# Tuning a minibinder against lumazine synthase

Target, 6,7-dimethyl-8-ribityllumazine synthase: MMGKVFEGNLVGTGLKVGIVTARFNEFITSKLLGGAEDALKRHGVEENDIEVAWVPGAFEIPLIAKKMAESGKYDAVLTLGTVIRGSTPHFDYVCNEVAKGVGSLSLTTGIPVIFGVLTTDTIEQAIERAGTKAGNKGYETAVGAIEMANLCKGIS

Starting binder, 72 residues: DDDEDDEYDLKFYKEMGEYYYNAAKKGQFEVGGNRELLEAVMNNPKLKKKLVRALKKYGKEDYLEVFEEALQ

Predicted structure:
Amino acid sequence: MMGKVFEGNLVGTGLKVGIVTARFNEFITSKLLGGAEDALKRHGVEENDIEVAWVPGAFEIPLIAKKMAESGKYDAVLTLGTVIRGSTPHFDYVCNEVAKGVGSLSLTTGIPVIFGVLTTDTIEQAIERAGTKAGNKGYETAVGAIEMANLCKGIS
Amino acid sequence: DDDEDDEYDLKFYKEMGEYYYNAAKKGQFEVGGNRELLEAVMNNPKLKKKLVRALKKYGKEDYLEVFEEALQ
């Protein structure tokens, strides 16, 4: 006999969601935000229950994500941004610092903090994942946040 | 093949053109990676072709002259 199986559904009704959005590469990042907002609304999250904070760049995401996650106001926090490899080695440094900073927040705060930052080698790859050929990373991030928020509630 | 005729890609690139045209007019071209991203598009033949096609379809070809001047 198998014990209880926990699964998060995709019903966003009643969820409160915070979003941290990095302004750098704003055109692409705005497409990620649009996709995230679309996904949340289509899954039943009320417009007034979605709150967005803009930060200058991806490096500033972890600080504001931490403030949102620790506030007790949200069932999940999304992090959105666009980092594209340039001619310098700083790309890897920024990507690693953001991933580590965001990745630790779920463990320390106990709520889902979802990594939705595009980290690509080319602009073509970023465009493809921002609402053209390869879907929208912001949309996918929001759907994952709904699932994780519901899973967390079910285990409590 | 599919890249050349995808209709929703045309809307995406039209919006890109409008964004960068407005950024140039607002004096914000040197902020937030705007110059670097547009320059990468304009120097990529495949992406530039999509941008040009979208701008032509929506009657905004004059934006290209603004981009060329801003990138100099």
């Amino acid at each position: 006999m198998m014990g209880k199986v926990f699964e998060g559904n995709l019903v966003g009704t009643g969820l409160k969601v915070g979003i941290v959005t990095a302004r750098f590469n704003e055109f692409i990042t705005s497409k990620l935000l649009g996709g995230a907002e679309d996904a949340l609304k289509r899954h039943g999250v009320e417009e007034n229950d979605i709150e967005v904070a803009w930060v200058p760049g991806a490096f500033e995401i972890p600080l504001i994500a931490k403030k949102m996650a620790e506030s007790g106001k949200y069932d999940a926090v999304l992090t959105l941004g666009t980092v594209i490899r340039g001619s310098t080695p700083h790309f890897d440094y920024v990507c690693n610092e953001v991933a580590k900073g965001v990745g630790s927040l779920s463990l320390t705060t106990g709520i889902p903090v979802i990594f939705g930052v595009l980290t690509t080698d080319t602009i073509e790859q970023a465009i493809e994942r921002a609402g053209t050929k390869a879907g929208n990373k912001g949309y996918e991030t929001a759907v994952g946040a709904i699932e994780m928020a519901n899973l967390c509630k079910g285990i409590s | 093949d599919d890249d050349e005729d995808d209709e929703y890609d045309l809307k995406f690139y039209k919006e890109m053109g409008e964004y960068y045209y407005n950024a140039a007019k607002k004096g914000q071209f040197e902020v937030g990676g705007n110059r670097e991203l547009l320059e990468a598009v304009m120097n990529n033949p495949k992406l530039k072709k999509k941008l040009v096609r979208a701008l032509k379809k929506y009657g905004k070809e004059d934006y290209l002259e603004v981009f060329e001047e801003a990138l100099q």

The target's site combines helical residues (Glu26, Phe27, Ile28, Lys31, Ile123, Glu124, Ile127), Ile84 on a strand, and loop residues 23–25, 56 and 130–133. All structures and binding outcomes here are computed, not measured. Each mutant alters the binder and is compared with the working design, the best so far.

## D9E and L47I

Asp9, in the binder's first helix, grazes the target's Thr132. Leu47, in the third, packs against the target's Glu124. What would you expect from D9E with L47I?

Prediction: Weaker binding. Glu9 also brushes Lys133 and Ile47 adds Ile127, so the contacts do not explain the loss. Isoleucine's branching may suit the helix less well.

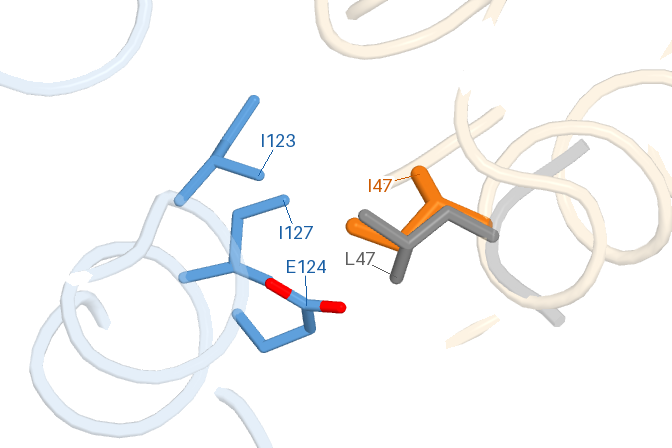
L47I beside the target's Ile123, Glu124 and Ile127, with the old side chain gray, the new one orange and target residues blue. Dashes in these pictures mark polar contacts in a single prediction; the discussion ignores those that don't recur across predictions.

## F12L, M16A and Y19L

All three first-helix residues touch the target's Phe27. Phe12 also contacts Lys31, Ile127 and Thr132, while Tyr19 hydrogen-bonds to Glu26. What happens with F12L, M16A and Y19L?

Prediction: Binding gets much weaker. No reliable pose emerges. Shrinking three side chains together probably strips away too much of the cover around Phe27.

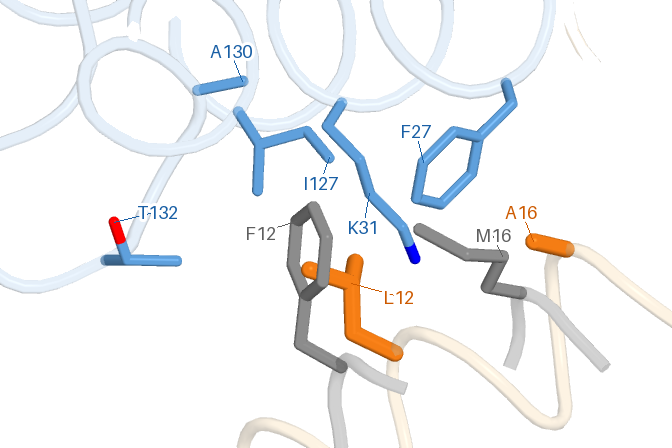
F12L and M16A near the target's Phe27, Lys31 and Ile127.

## Y8Q, E15D and G33A

Tyr8 has no steady partner, Glu15 forms a salt bridge with the target's Lys31, and the loop residue Gly33 skims the target's Phe24 and Asn25. Are Y8Q, E15D and G33A bad news?

Prediction: Yes, binding suffers. Yet Gln8 hydrogen-bonds to the backbone of Gly131, Asp15 keeps its bridge, and Ala33 grazes Glu26. The contacts offer no clear cause, though the loop may need glycine's flexibility.

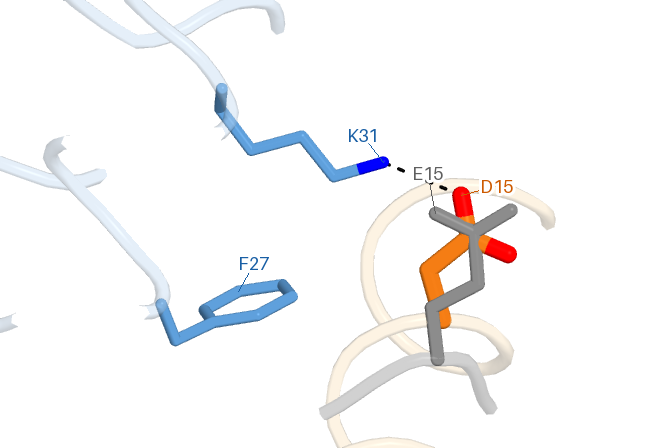
E15D beside the target's Phe27 and Lys31.

## Y8F, Y13F and E15R

Tyr8 lacks a stable contact, Tyr13 rests on the target's Ile127, and Glu15 lies against Phe27 while pairing with Lys31. How do Y8F, Y13F and E15R stack up against the working design?

Prediction: Far behind it. Phe8 finds no partner and Phe13 only skims Ile127. The likeliest cause is Arg15, which replaces an attraction with a positive charge next to Lys31.

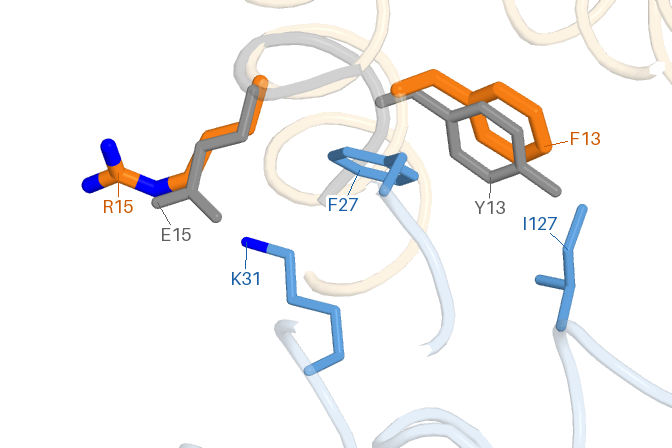
E15R and Y13F with the target's Phe27, Lys31 and Ile127.

## A23K, G32Y and L37F

Ala23, in the first helix, has no steady contact. The loop residue Gly32 makes a backbone hydrogen bond with the target's Asn25, and second-helix Leu37 packs against Asn25, Ile28 and Ile123. Good or bad for binding: A23K, G32Y and L37F?

Prediction: Good, and this becomes the working design. Lys23 forms a salt bridge with the target's Glu26. Tyr32 keeps the backbone bond and lays its ring against the target's Arg23 and Pro56. Phe37 trades Asn25 for Ile84, nestling among three isoleucines. Charge pairing and fuller hydrophobic packing could both help, but their shares cannot be separated.

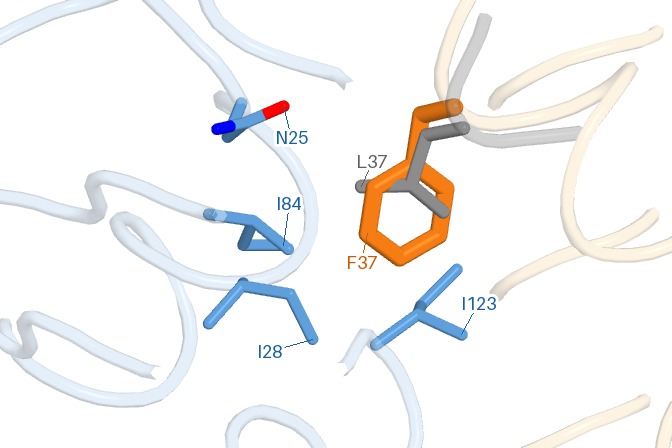
L37F among the target's Asn25, Ile28, Ile84 and Ile123.

## Y8A, E15D and Y32F

In the new working design, Tyr8 touches the target's Thr132 and hydrogen-bonds to the backbone of Gly131. Glu15 pairs with Lys31, and Tyr32 covers Arg23 and Pro56. Is there any benefit from Y8A, E15D and Y32F?

Prediction: None, as binding weakens. Asp15 and Phe32 keep their predecessors' contacts, while Ala8 has no steady ones. Losing the ring at 8 may contribute, although neither it nor the missing hydroxyl at 32 is tested alone.

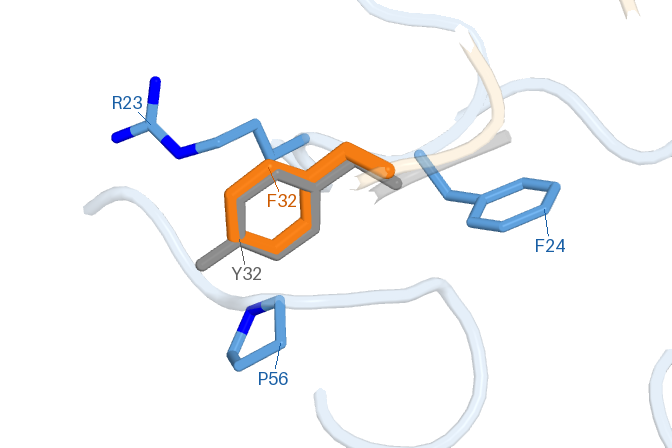
Y32F beside the target's Arg23, Phe24 and Pro56.

## Y19V and L47M

Tyr19 packs against the target's Glu26 and Phe27, hydrogen-bonding to the former. Leu47 now touches the target's Ile123, Glu124 and Ile127. What would you expect from Y19V with L47M?

Prediction: Much weaker binding, with no trustworthy pose. Valine may be too short to cover Phe27, and flexible methionine may fit less snugly than leucine.

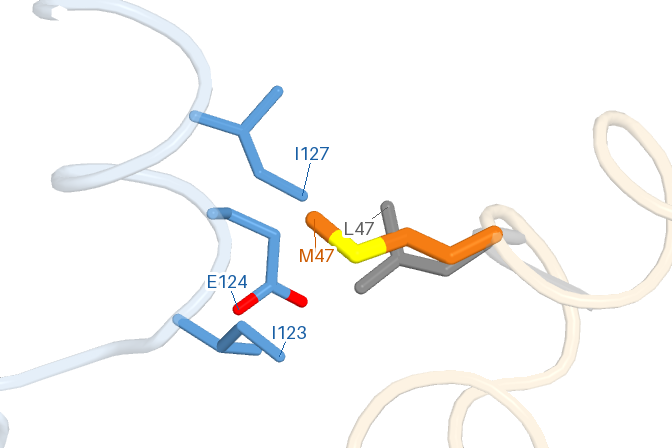
L47M overlaid on the earlier pose, near the target's Ile123, Glu124 and Ile127.

## G33I and V41L

Gly33 brushes the target's Phe24 and Asn25, while second-helix Val41 grazes Ile123. What happens if we choose G33I and V41L?

Prediction: Binding falls sharply. Ile33 finds no partner and Leu41 still only grazes Ile123. Despite some new packing elsewhere, the binder loses its Lys23 salt bridge, Tyr32 backbone bond and Tyr20 contact with the target's Phe27. A branched residue at 33 plausibly distorts the loop.

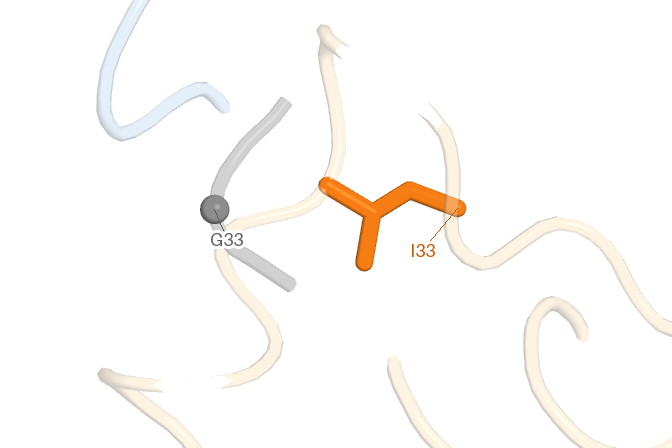
G33I with the old binder overlaid on the new pose and no target residue near enough to draw.

## D1E, Y19L and F37L

Asp1, at the binder's tip, pairs with the target's Lys133. Tyr19 contacts Glu26 and Phe27, and Phe37 sits among Ile28, Ile84 and Ile123. Are D1E, Y19L and F37L bad news?

Prediction: Yes, binding suffers badly. Glu1 loses the salt bridge, Leu19 retains only Phe27, and Leu37 swaps Ile84 for Asn25. The binder's Glu15 also slips off Phe27. Two leucines probably fill less of this surface than two rings.

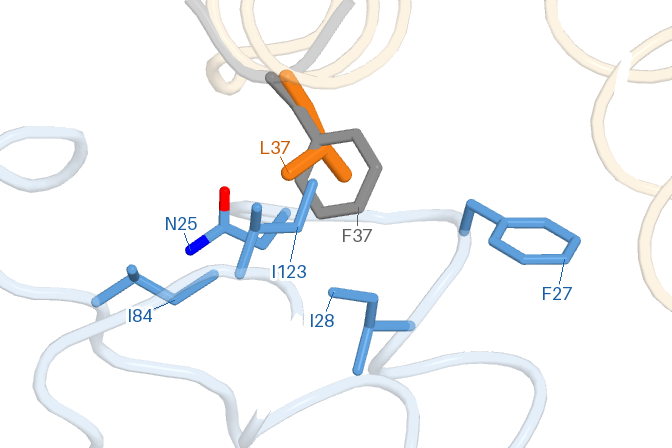
F37L near the target's Asn25, Ile28, Ile84 and Ile123.

## M16W and G33F

Met16 lies against the target's Phe27, and Gly33 lightly touches Phe24 and Asn25. How does the mutant with M16W and G33F compare with the working design?

Prediction: It falls far behind. Trp16 keeps Phe27 and Phe33 packs against Phe24, but the binder's Phe12 leaves Lys31. As with Ile33, the Lys23 salt bridge and Tyr32 backbone bond disappear. This again suggests that bulk at 33 upsets the loop, though tryptophan may add crowding.

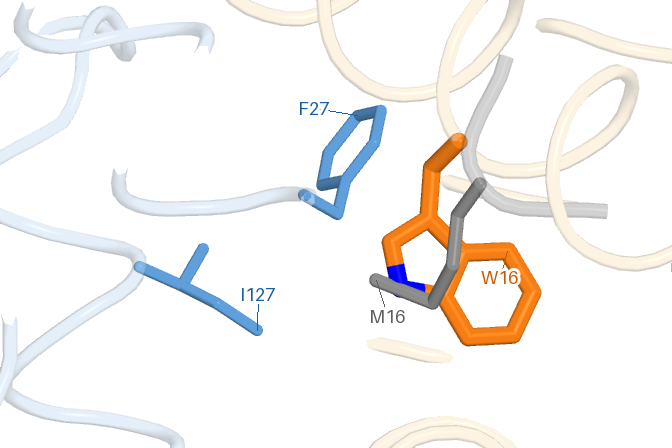
M16W beside the target's Phe27 and Ile127.

## Y19F and N34Q

Tyr19 hydrogen-bonds to the target's Glu26 and packs against both it and Phe27. Asn34, in the second helix, has no steady partner. Good or bad: Y19F with N34Q?

Prediction: Good, and both changes enter the working design. Phe19 keeps the packing without the hydroxyl, while the longer Gln34 supplies a hydrogen bond to Glu26. The ring seems to be what matters at 19, at least when another residue serves Glu26.

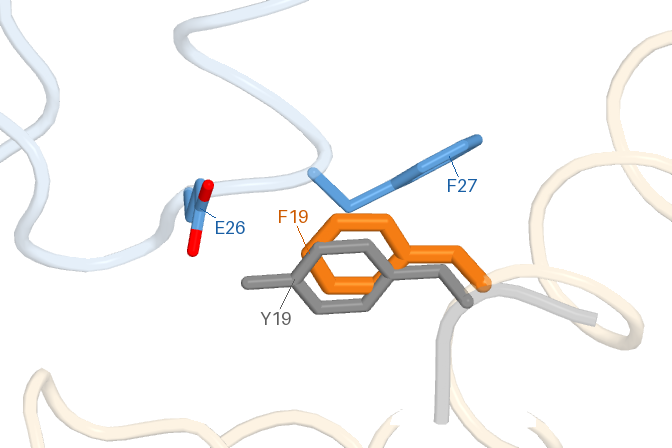
Y19F beside the target's Glu26 and Phe27.

## F37K and L47K

Phe37 contacts the target's Ile28, Ile84 and Ile123, while Leu47 contacts Ile123, Glu124 and Ile127. Do F37K and L47K bring any benefit?

Prediction: None, they are a severe liability. The mutant has no dependable pose. Burying charges against isoleucines probably costs more than any pairing with Glu124 could repay.

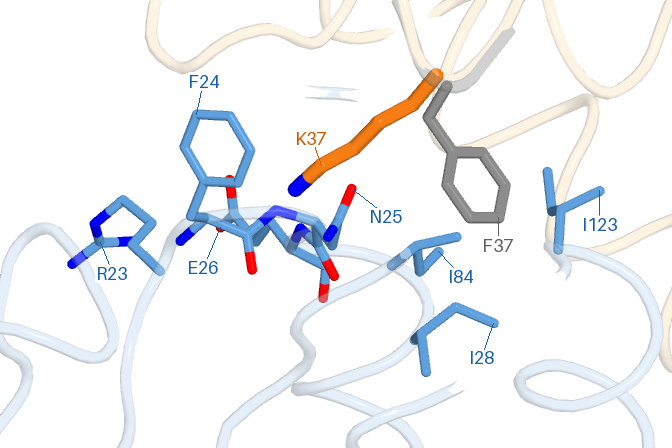
F37K overlaid on the earlier pose, near the target's Ile28, Ile84 and Ile123.

## D9E and E15D

Asp9 skims the target's Thr132 and Lys133, and Glu15 touches Phe27 and pairs with Lys31. What would you expect from D9E with E15D?

Prediction: Roughly unchanged binding, so the working design stays. Glu9 grazes Lys133 and Asp15 preserves the bridge, suggesting that charge matters more than length at 15. The binder's Tyr8 loses its contacts without evident cost, so these alone may not explain the earlier Y8A mutant.

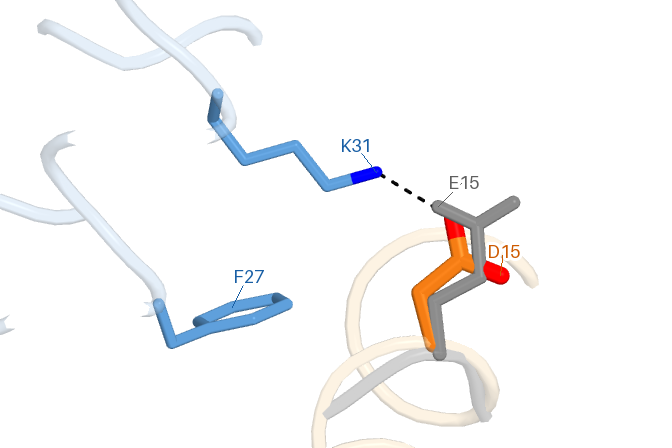
E15D with the target's Phe27 and Lys31.

## Y20N and L47M

First-helix Tyr20 rests on the target's Phe27, and Leu47 spans Ile123, Glu124 and Ile127. What happens with Y20N and L47M?

Prediction: Binding gets far weaker. Asn20 makes no steady contact and Met47 lets go of Ile127. The binder's Tyr13 also loses Ile127, and its Phe37 trades Ile84 for Phe27. Packing appears to loosen across both hydrophobic patches, and either change could be responsible.

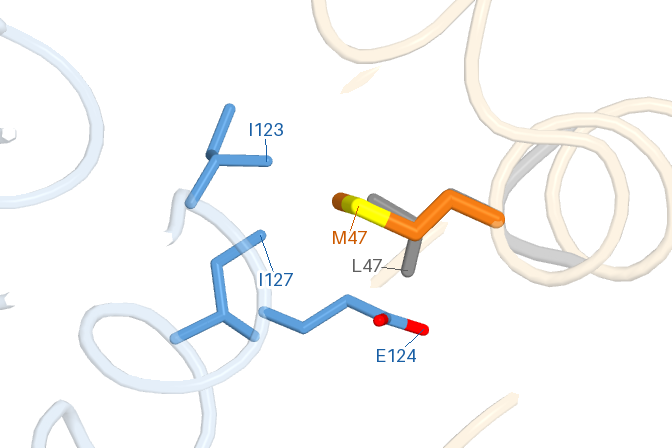
L47M beside the target's Ile123, Glu124 and Ile127.

## D9N, F12V and Y13L

Asp9 brushes the target's Thr132 and Lys133. Phe12 spans Phe27, Lys31, Ile127 and Thr132, and Tyr13 leans on Ile127. Are D9N, F12V and Y13L bad news?

Prediction: Yes, binding drops steeply. Asn9 grazes Thr132, Val12 keeps only Phe27 and Thr132, and Leu13 scarcely reaches Ile127. The binder's Tyr32 also loses its backbone bond. The smaller side chains probably leave Ile127 poorly covered.

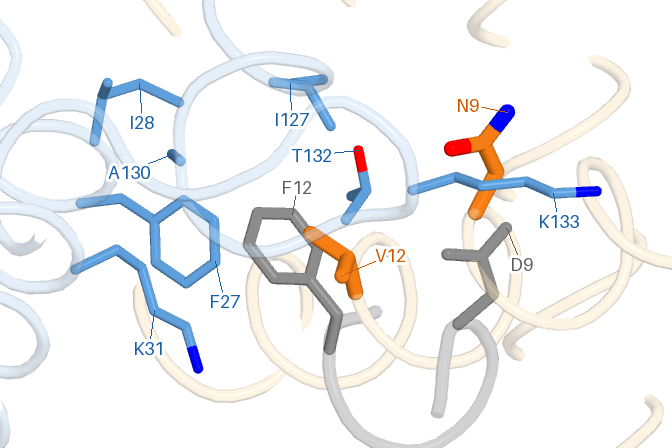
F12V and D9N near the target's Phe27, Lys31, Ile127, Thr132 and Lys133.

## Y13F and N44H

Tyr13 packs against the target's Ile127, and the loop residue Asn44 hydrogen-bonds to Glu124. How do Y13F and N44H stack up against the working design?

Prediction: Roughly level, and neither is kept. Phe13 retains Ile127, while His44 preserves the hydrogen bond and adds packing against Glu124. The hydroxyl at 13 seems dispensable, which strengthens the earlier case against Arg15.

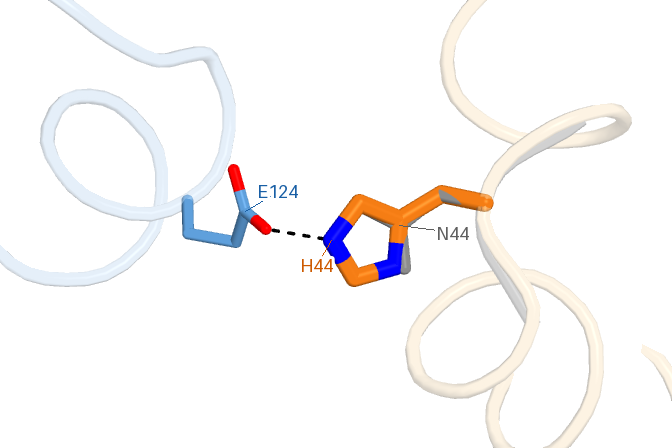
N44H beside the target's Glu124.

## D9E, K26S and K57R

Asp9 skims the target's Thr132 and Lys133. The binder's Lys26 and Lys57, in its first and third helices, have no steady target contacts. Good or bad: D9E, K26S and K57R?

Prediction: Neither, and the working design stays. Glu9 grazes Lys133, while Ser26 and Arg57 remain unengaged. These positions probably lie too far out to matter much.

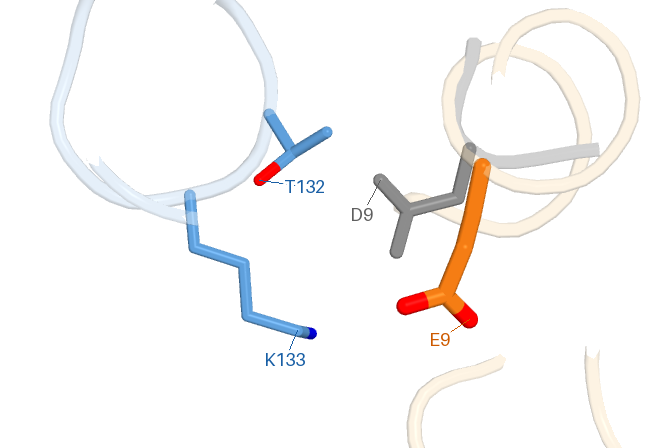
D9E near the target's Thr132 and Lys133.

## D3E and D9E

Asp3, in the binder's opening loop, has no stable partner, and Asp9 lightly touches the target's Thr132 and Lys133. Is there any benefit from D3E with D9E?

Prediction: No benefit and no harm, so neither is kept. Glu3 stays free and Glu9 skims Lys133. Repeated tolerance of D9E points to L47I as the cost in the first mutant.

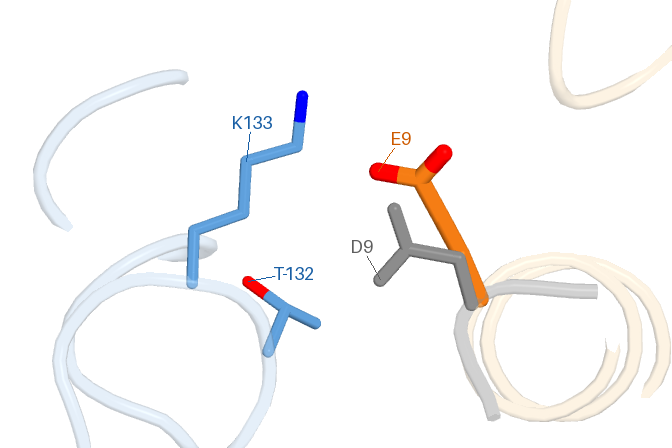
D9E beside the target's Thr132 and Lys133.

## Y8E, Q34I and N44S

Tyr8 packs against the target's Gly131 and Thr132, hydrogen-bonding to the Gly131 backbone. Gln34 hydrogen-bonds to the target's Glu26, and Asn44 to Glu124. What would you expect from Y8E, Q34I and N44S?

Prediction: Much weaker binding. Glu8 has no steady contact, and Ile34 and Ser44 merely graze their glutamates. Three hydrogen bonds vanish together, and leaving both acids without these partners is a plausible cost.

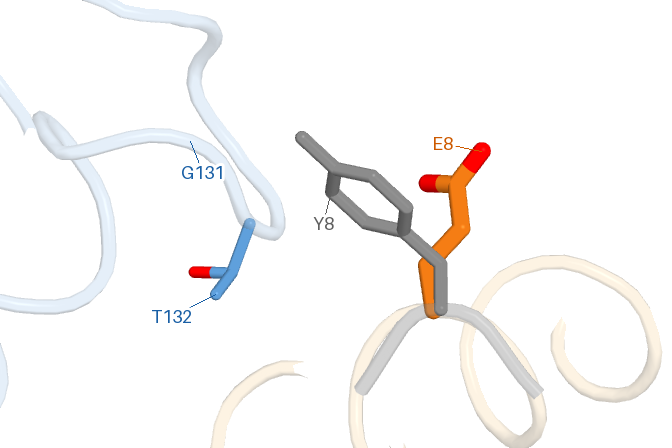
Y8E near the target's Gly131 and Thr132.

## The best design

The best design carries Y19F, A23K, G32Y, N34Q and L37F. It is predicted to bind better than the start, with a confidently modelled interface.

Final binder: DDDEDDEYDLKFYKEMGEFYYNKAKKGQFEVYGQREFLEAVMNNPKLKKKLVRALKKYGKEDYLEVFEEALQ

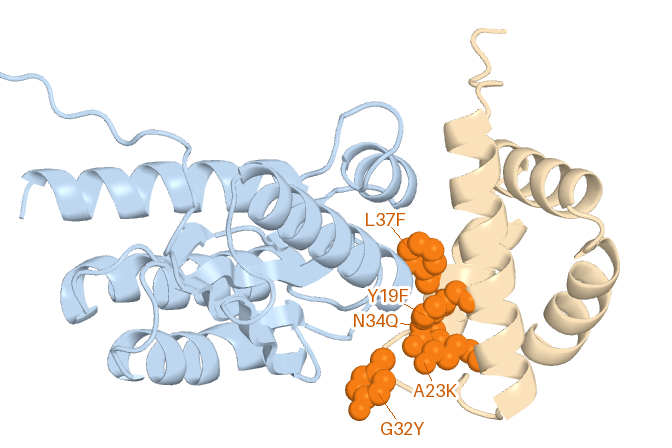
The final complex, with the target pale blue, the binder pale orange and the side chains that differ from the start as orange spheres.

## What this target wants

The predictions favor broad hydrophobic cover. The binder's Phe12, Met16, Phe19 and Tyr20 surround the target's Phe27, while a ring at 13 and leucine at 47 meet Ile127. Phe37 fits among Ile28, Ile84 and Ile123, and Tyr32 covers Arg23 and Pro56 while its backbone bonds to Asn25.

Around this core, they favor matched polar partners: an acid at binder position 15 for Lys31, Lys23 and Gln34 for Glu26, and asparagine or histidine at 44 for Glu124. Tyrosine at 8 is worth retaining, though its role is less certain.

Since the changes came in groups, individual assignments remain inferences. The predictions argue against shrinking the interface rings, replacing Gly33 or Leu47, burying lysine among the isoleucines, or facing the target's Lys31 with a positive charge.